# Fitting an antibody to a Streptomyces subtilisin inhibitor domain-containing protein

How does an antibody cover a surface that is greasy in some places and charged in others? This site on a subtilisin inhibitor domain-containing protein from Streptomyces mixes exposed hydrophobic side chains with acids, bases and a small loop. A binder has to bury the former without stranding the polar groups.

Target sequence: MKKVAHLALAALTTVSLVGLASPSADAATKWYCSGNLTKRCISHSGAKVTVKFSNTTSKSAKGQFGVTCAGPDGQDAKVLKDGTIPGYDTFSKSYTCPKGFRDHATGWQMSNGKVYRTPELKF

Starting antibody Fv: VH: QITLKESGPTLVKPTQTLTLTCTVSGFSLTKADVNWIRQPPGKALEWLGVIFRRGKKDYNAAFMSRLTITKDNSKNQVVLTMNNMDPVDTATYYCARTTRIGSSAIIDYWGQGTLVTVSS VL: DIQMTQSPSSLSASVGDRVTITCKASQDIVFFLAWYQQKPGKAPKLLIYDATSRYTGVPDRFSGSGYGTDFTFTISSLQPEDIATYFCQQYTGKPLTFGQGTKLEIK

Modelled complex:
């Protein structure tokens, strides 16, 4: 059986700053969020964009979850999950926007024929 | 009221250079992108290229060797130049605006088009 | 290039009928698809964007559905003013590409 405790590894955006003099001065991730039933957040570090979809209800949230990078070469979209976020659970994943698609990014959820979005992230 | 209007010659001889001007009104060229798109008679629309609000350009690879798009923000004009015209380039030429709608870059307004005939 | 294959090429229907037009992409375009209406001698008008979202001011009888490669445009109850050519357009990548159009006529 796979160790579920290894998923807590994502929480290590904190600081394995064990042995560091102080918390990283730039460790604070700035999230831009929208939505209520599924709270949809986006952040970046350089060209690497991270989306986070948090189910705030007890019911499973089924859909497609992704990110669109856009820039001079148009739009580049990636489906990051096609499936279910269990109740009170979170899906988070990163995607590095390709060169030419680095002006802005938006996370999205497509459920029941409707598209729900994060705020637009400008690089 | 947002408008785009194509103007220029309606008849061009083979090998000549086509120059079309798109004059826009109701929005600033610094806040929207402008595409050029054509439709040959009886065929599907073909995207030629875009000039972005910040002045970068992107061309369809099939036309890029003969295609130039420029603009003058203060004159509200976008100019298409297409070299070495051939009878197969006979088409209605459109300019069209791209804006962000629902976080997507989408063509929302088109000009009425101008027919360009390439013939001896 | 992403080819957009639209069907039917033409269709004739009566006022009040449900009309369905399909658009198939040669590769996955997720939901990045728009539907346009074009009347003779007029500029195209945007109806549907992102596969399913109605553009501002577009009547409720117009709708879109689909994801991936197969997309459907529907007029739930055809009206006389809906005589036009309808075409789809993908915007996932370059070049932007269009379906060949469906000419809609009223019996």
């Amino acid at each position: 059986m796979k160790k579920v405790a290894h998923l807590a590894l994502a929480a290590l955006t904190t600081v394995s700053l064990v042995g560091l003099a102080s918390p990283s001065a730039d460790a604070a991730t700035k999230w831009y969020c929208s939505g209520n039933l599924t709270k949809r957040c986006i952040s970046h570090s350089g060209a690497k964009v991270t989306v986070k979809f948090s189910n705030t209800t007890s019911k499973s949230a089924k859909g497609q979850f992704g990110v669109t990078c856009a820039g001079p070469d148009g739009q580049d979209a990636k489906v990051l999950k096609d499936g279910t976020i269990p109740g009170y659970d979170t899906f988070s994943k990163s995607y590095t926007c390709p060169k030419g698609f680095r002006d802005h990014a938006t996370g999205w959820q497509m459920s029941n024929g409707k598209v729900y979005r994060t705020p637009e992230l400008k690089f | 009221q947002i408008t785009l209007k194509e103007s220029g010659p309606t008849l061009v001889k083979p090998t000549q250079t086509l120059t079309l001007t798109c004059t826009v009104s109701g929005f600033s060229l610094t806040k929207a992108d402008v595409n050029w798109i054509r439709q040959p008679p009886g065929k599907a629309l073909e995207w030629l290229g875009v000039i972005f609000r910040r002045g970068k350009k992107d061309y369809n690879a099939a036309f890029m060797s003969r295609l130039t798009i420029t603009k003058d923000n203060s004159k509200n004009q976008v100019v298409l130049t297409m070299n070495n015209m051939d009878p197969v380039d006979t088409a209605t030429y459109y300019c069209a605006r791209t804006t962000r709608i629902g976080s997507s870059a989408i063509i929302d307004y088109w000009g009425q088009g101008t027919l360009v005939t390439v013939s001896s | 290039d992403i080819q957009m294959t639209q069907s039917p090429s033409s269709l004739s229907a009566s006022v009040g009928d449900r009309v369905t037009i399909t658009c198939k992409a040669s590769q996955d375009i997720v939901f990045f698809l728009a539907w346009y209406q074009q009347k003779p001698g007029k500029a195209p008008k945007l109806l549907i964007y992102d596969a399913t979202s109605r553009y501002t001011g577009v009547p409720d009888r117009f709708s879109g559905s689909g994801y991936g490669t197969d997309f459907t445009f529907t007029i739930s109850s055809l009206q006389p003013e809906d005589i036009a050519t309808y075409f789809c357009q993908q915007y996932t990548g370059k070049p932007l590409t269009f379906g060949q159009g469906t000419k809609l006529e009223i019996k």

Structures and outcomes alike come from computational assessment of the interface, not from experiments. Numbering runs sequentially along each chain, without an antibody numbering scheme. Each trial mutates the current lead, initially the starting design, and is compared with it.

## Trial 1: light F32N/K94N

Light F32N/K94N ranks lower than the starting design. Light F32 in CDR-L1 rests against target A77, which the smaller, polar asparagine hardly reaches. Light position 94 has no stable contact with either side chain, so lost packing at 32 is the likelier cause.

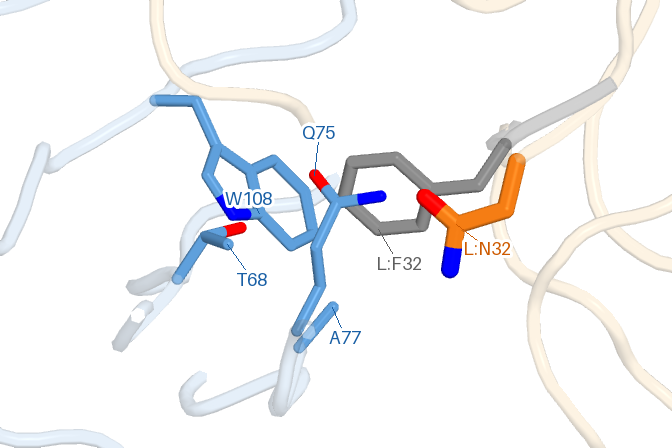
Light F32N near target Q75, A77 and W108, with the old side chain gray, the new one orange and target residues blue. The close-ups each come from a single predicted structure, whose polar contacts are dashed; the discussion ignores those that don't recur across predictions.

## Trial 2: heavy I106Y, light V30R

Heavy I106Y with light V30R underperforms in silico. Neither residue at heavy 106 engages the target steadily. At light 30, valine's contact with target W108 gives way to arginine's with V79, perhaps a poor trade of hydrophobic cover. Elsewhere, heavy S103 gains hydrogen bonds, but heavy R100 loses its salt bridge to target E120.

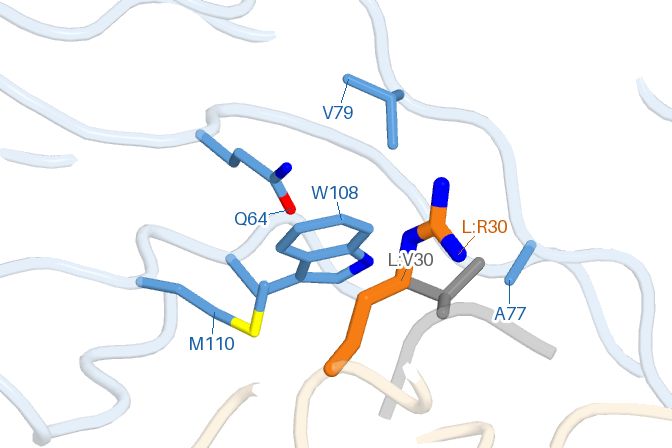
Light V30R with target V79, W108 and M110.

## Trial 3: heavy S104H/A105I

With heavy S104H/A105I, the modelled interface improves, and this variant becomes the current lead. In CDR-H3, serine only grazes target Q75, whereas histidine lies against T68 and Q75 and hydrogen bonds to T68. Isoleucine keeps alanine's backbone hydrogen bond to target Q75 and adds packing against G74 and Q75. Either larger side chain could explain the gain.

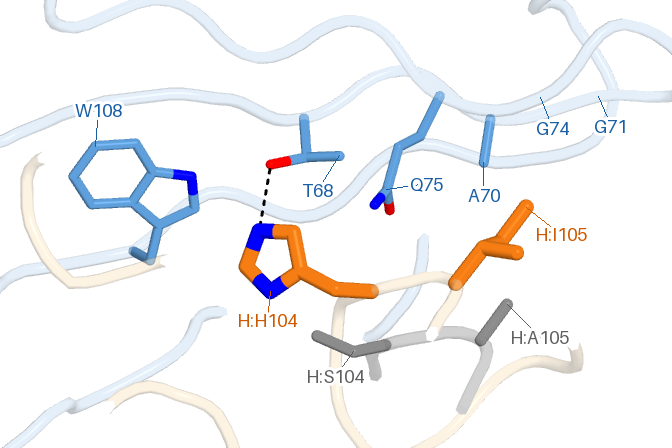
Heavy S104H/A105I with target T68, G74 and Q75.

## Trial 4: heavy H104S

Heavy H104S ranks about level with the current lead, which keeps its histidine. Restoring serine removes the contacts with target T68, leaves only a faint touch on Q75 and shifts the pose. Since this costs so little, heavy A105I probably supplies most of the previous gain.

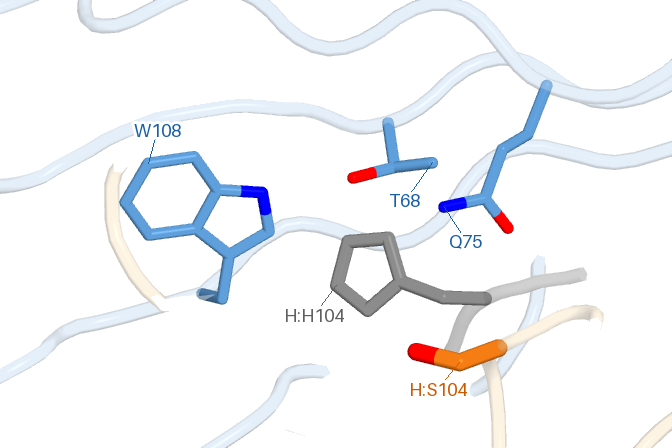
Heavy H104S with target T68, Q75 and W108.

## Trial 5: light F32L/Y91M

The modelled interface deteriorates with light F32L/Y91M. In the current lead, light F32 contacts target A77 and W108; leucine keeps A77 but exchanges W108 for Q75. Light 91 only skims target Q75 either way. The pose moves, and heavy H104 leaves target T68. An aromatic ring may suit light 32 better, though the two mutations are not separated.

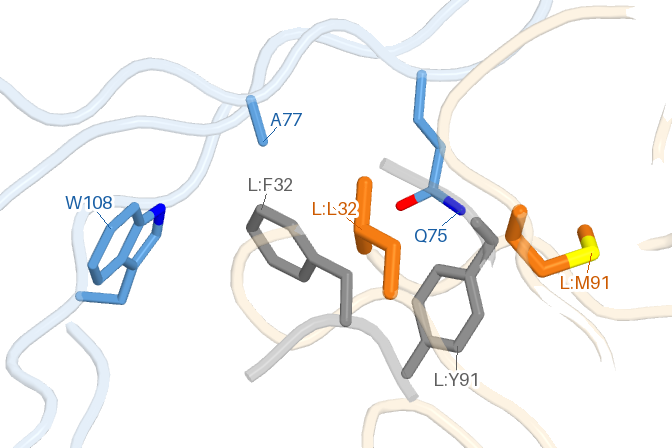
Light F32L/Y91M with target Q75, A77 and W108.

## Trial 6: heavy F52S/H104Y

Heavy F52S/H104Y ranks lower. Heavy F52 in CDR-H2 covers the target loop at P72, D73 and G74, and serine holds none of it. Tyrosine at heavy 104 meets target R117 instead of T68 and Q75. Because the histidine's contacts look dispensable, uncovering the loop is a plausible cause, although the bulky tyrosine may also hurt.

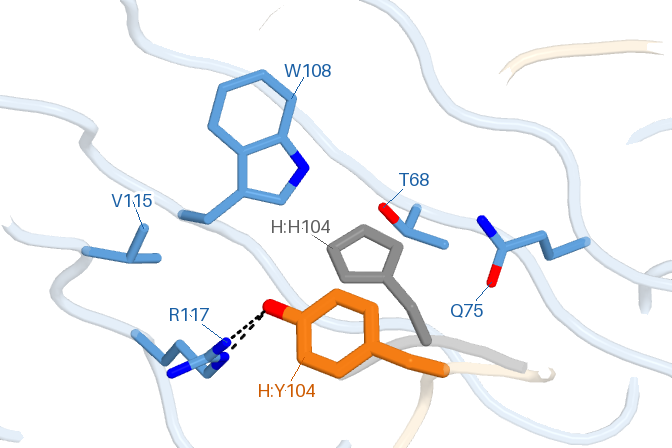
Heavy H104Y with target T68, Q75 and R117.

## Trial 7: light F31L/D50W

Light F31L/D50W underperforms heavily in silico. In the current lead, light F31 sits on the hydrophobic patch of target W108, M110 and V115, while light D50 forms a salt bridge with target R117. The variant cannot be placed reliably, so its contacts are unknown. Removing both the ring and the negative charge may undermine neighbouring anchors.

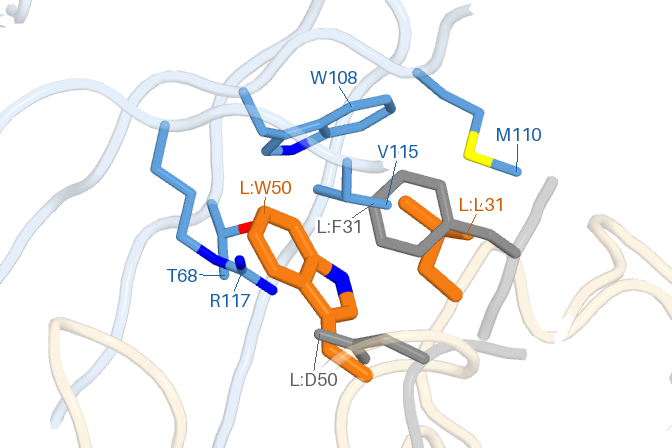
Light F31L/D50W with target W108, M110, V115 and R117.

## Trial 8: light A51M

Light A51M ranks far higher and is carried forward. Alanine at this CDR-L2 position makes no lasting contact, but methionine reaches target M110 and G113. Its long, flexible, nonpolar side chain appears to extend coverage of the hydrophobic patch. Other contacts adjust too: heavy R53 replaces heavy F52 against target P72, and light D28 hydrogen bonds to target Q64 while nearing the like-charged D82.

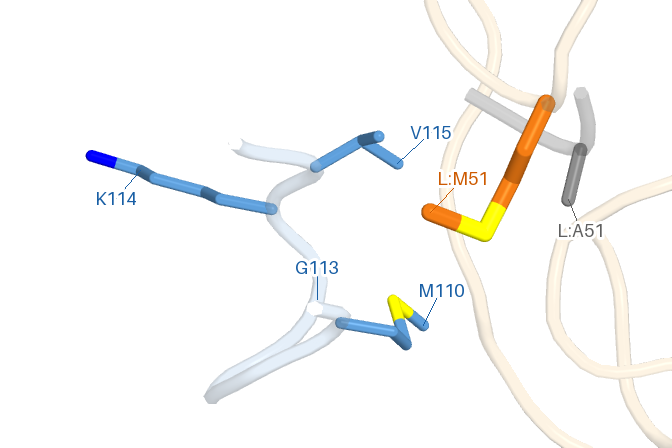
Light A51M with target M110, G113 and V115.

## Trial 9: heavy G102H

Heavy G102H leaves the ranking essentially unchanged and is not kept. Where glycine has no steady partner, histidine makes a backbone hydrogen bond to target T106 and leans on R117. However, heavy R100 loses its salt bridge to target E120, and heavy S103 rearranges its contacts. Gains and losses within CDR-H3 seem to cancel.

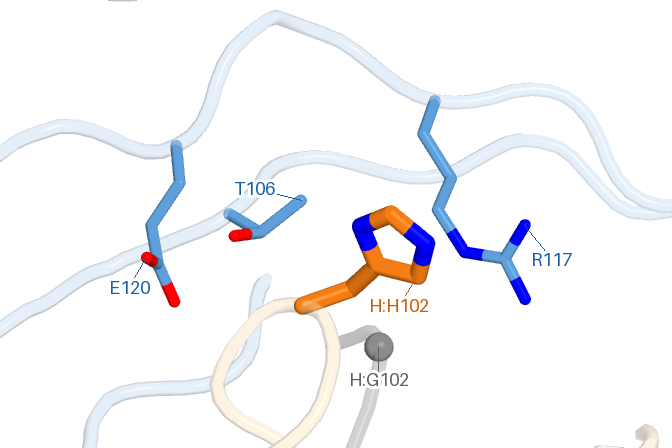
Heavy G102H with target T106, R117 and E120.

## Trial 10: heavy R100Y, light T92L

Heavy R100Y with light T92L outperforms the current lead in silico, and both mutations are kept. Arginine's salt bridge to target E120 disappears, but tyrosine nestles against target A70, D103 and H104, hydrogen bonding to D103 and the G71 backbone. A ring tipped with a hydroxyl suits such a partly polar surface, and heavy S103 picks up target E120.

Light L92 just brushes target A77, where threonine has no stable contact. The contacts point to the tyrosine, but no variant isolates it.

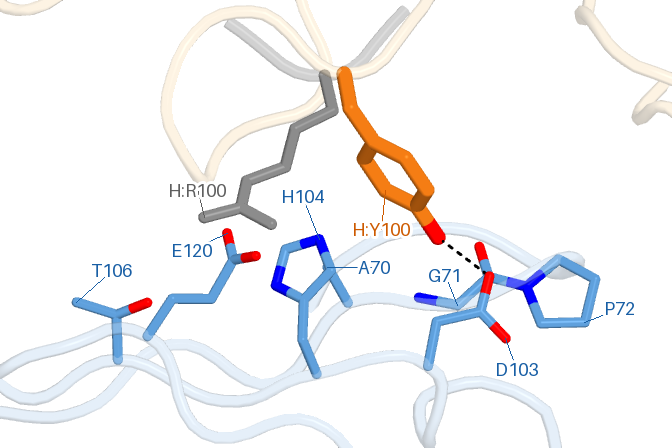
Heavy R100Y with target A70, G71, D103, H104 and E120.

## Trial 11: heavy R53K/H104T

Heavy R53K/H104T underperforms in silico. Heavy R53 touches target P72 and forms a salt bridge with D103; lysine keeps only the P72 contact. Threonine at heavy 104 loses target T68 and scarcely meets Q75, much like the tolerated serine. That suggests the cost lies at heavy 53, where arginine's reach and broad charged group may matter beyond charge alone.

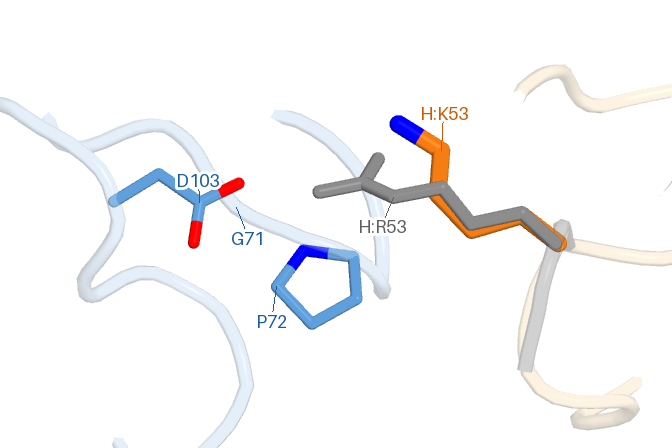
Heavy R53K with target G71, P72 and D103.

## Trial 12: heavy G102N, light F31R

The modelled interface deteriorates sharply with heavy G102N and light F31R. Asparagine gives up only glycine's marginal contact with target E120. Arginine at light 31 retains target W108 but loses M110 and V115, and brings positive charge close to target R117. Lost hydrophobic burial combined with repulsion is a likely explanation.

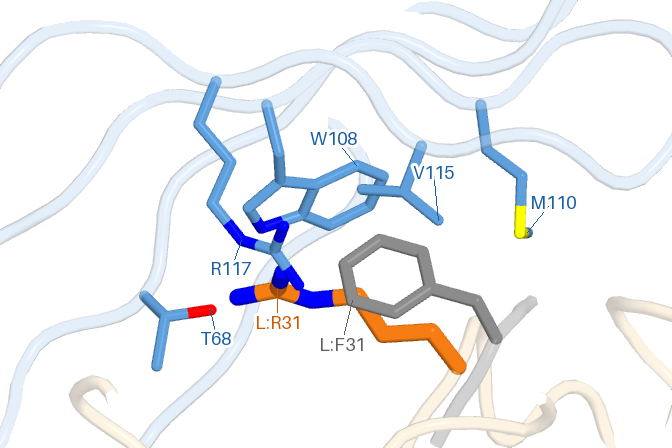
Light F31R with target W108, M110, V115 and R117.

## Trial 13: heavy R54I, light T52P

Heavy R54I with light T52P ranks far lower. Isoleucine largely loses arginine's packing against target P72, and neighbouring heavy F52 and R53 also lose contacts with that loop. Light 52 only grazes target G113 before and after. Proline could distort CDR-L2, but the contacts do not show this or settle which mutation costs more.

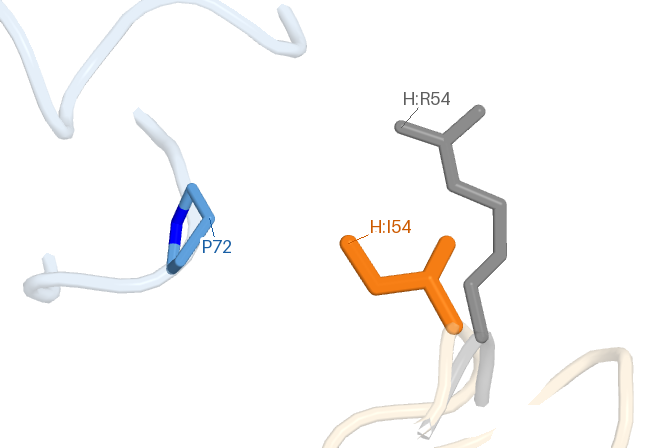
Heavy R54I beside target P72, with the old binder laid onto the new pose.

## Trial 14: heavy R53Q, light D50Q

Heavy R53Q with light D50Q underperforms by a wide margin in silico. Glutamine at heavy 53 loses the salt bridge to target D103 and most contact with P72. At light 50, the salt bridge to target R117 becomes a hydrogen bond. The pose shifts, and heavy Y100 also leaves target D103. Neutral amides appear to be poor substitutes for one or both charges.

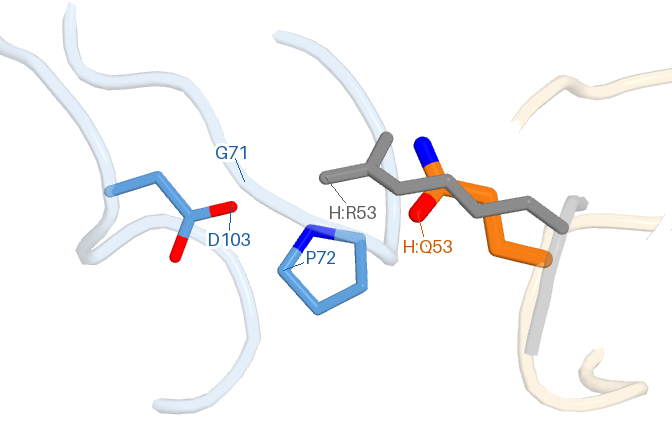
Heavy R53Q with target G71, P72 and D103.

## Trial 15: light F31L/S53T

Light F31L/S53T ranks far below the current lead. Leucine preserves phenylalanine's contacts with target W108 and V115 but misses M110, while light 53 stays at the fringe of target R117. Across the interface, heavy Y100 loses target A70 and D103. Hydrophobicity alone seems insufficient at light 31: the broad ring may help seat the whole antibody, though the threonine could contribute to the drop.

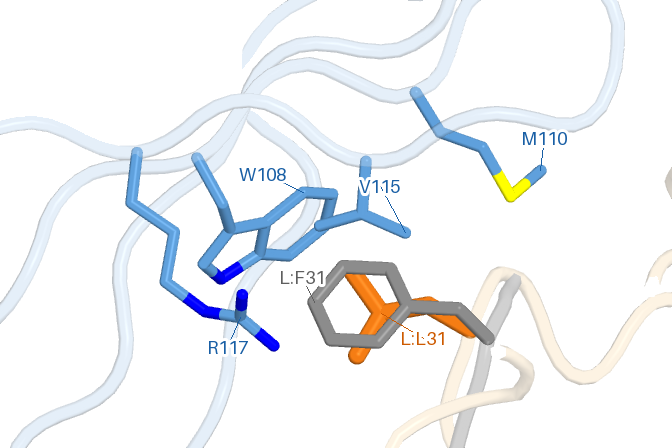
Light F31L with target W108, M110 and V115.

## Trial 16: light D28Y

With light D28Y, the modelled interface deteriorates. Tyrosine keeps aspartate's hydrogen bond to target Q64, adds packing there and removes a negative charge near target D82. These local changes look favorable and do not explain the result. The cost may lie elsewhere, since light V30 loses target Q64 and heavy Y100 loses its packing against target D103.

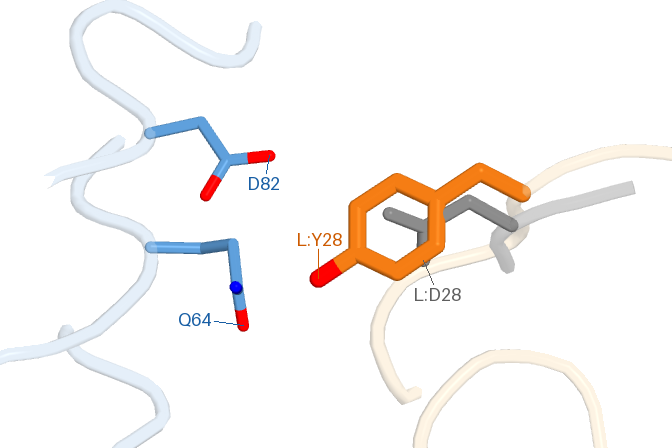
Light D28Y with target Q64 and D82.

## Trial 17: heavy R53T, light M51T

Heavy R53T with light M51T ranks much lower. Threonine at heavy 53 hardly reaches target P72 and cannot form arginine's salt bridge with D103. At light 51, it loses methionine's contacts with target M110 and G113. Heavy Y100 also sheds its hydrogen bonds to the target. The short, branched side chain probably lacks the reach these positions need.

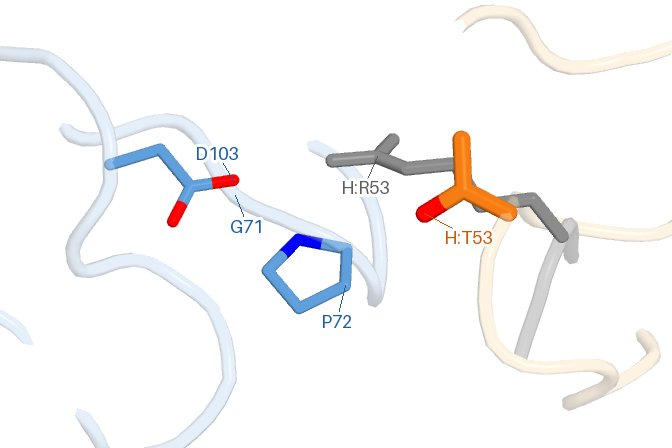
Heavy R53T with target G71, P72 and D103.

## The final design: heavy R100Y/S104H/A105I, light A51M/T92L

The best design overall is the lead from trial 10. It ranks far higher than the start, and its interface is predicted with confidence.

Final sequence: VH: QITLKESGPTLVKPTQTLTLTCTVSGFSLTKADVNWIRQPPGKALEWLGVIFRRGKKDYNAAFMSRLTITKDNSKNQVVLTMNNMDPVDTATYYCARTTYIGSHIIIDYWGQGTLVTVSS VL: DIQMTQSPSSLSASVGDRVTITCKASQDIVFFLAWYQQKPGKAPKLLIYDMTSRYTGVPDRFSGSGYGTDFTFTISSLQPEDIATYFCQQYLGKPLTFGQGTKLEIK

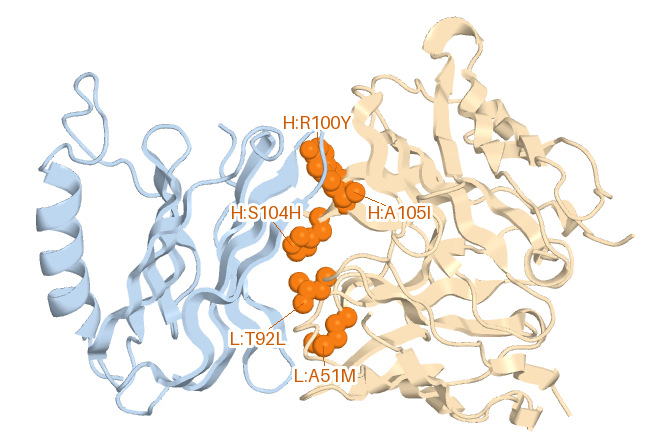
The whole final complex, with the target pale blue, the binder pale orange and side chains that differ from the start as orange spheres.

## What this target wants from a binder

The predictions favor broad nonpolar cover over target W108, M110 and V115. That means phenylalanine at light 31, flanked by valine at 30 and an aromatic ring at 32, plus a long methionine at light 51, the clearest gain from a single mutation.

Around the target's G71 to Q75 stretch, they favor an aromatic heavy F52, a long heavy R54, a hydrophobic heavy I105 and a heavy Y100 that both packs and hydrogen bonds. They also favor complementary charges, with heavy R53 facing target D103 and light D50 facing target R117. Most of these preferences are inferred from paired mutations. There is more latitude at heavy 102, which accepts glycine or histidine, and heavy 104, which accepts histidine or serine.

The modelled results argue against shrinking the aromatic anchors, putting arginine on the hydrophobic patch, neutralizing the salt bridges or placing tyrosine at light 28. Even conservative swaps, such as phenylalanine to leucine or arginine to lysine, deserve caution where shape and reach appear to hold the contact.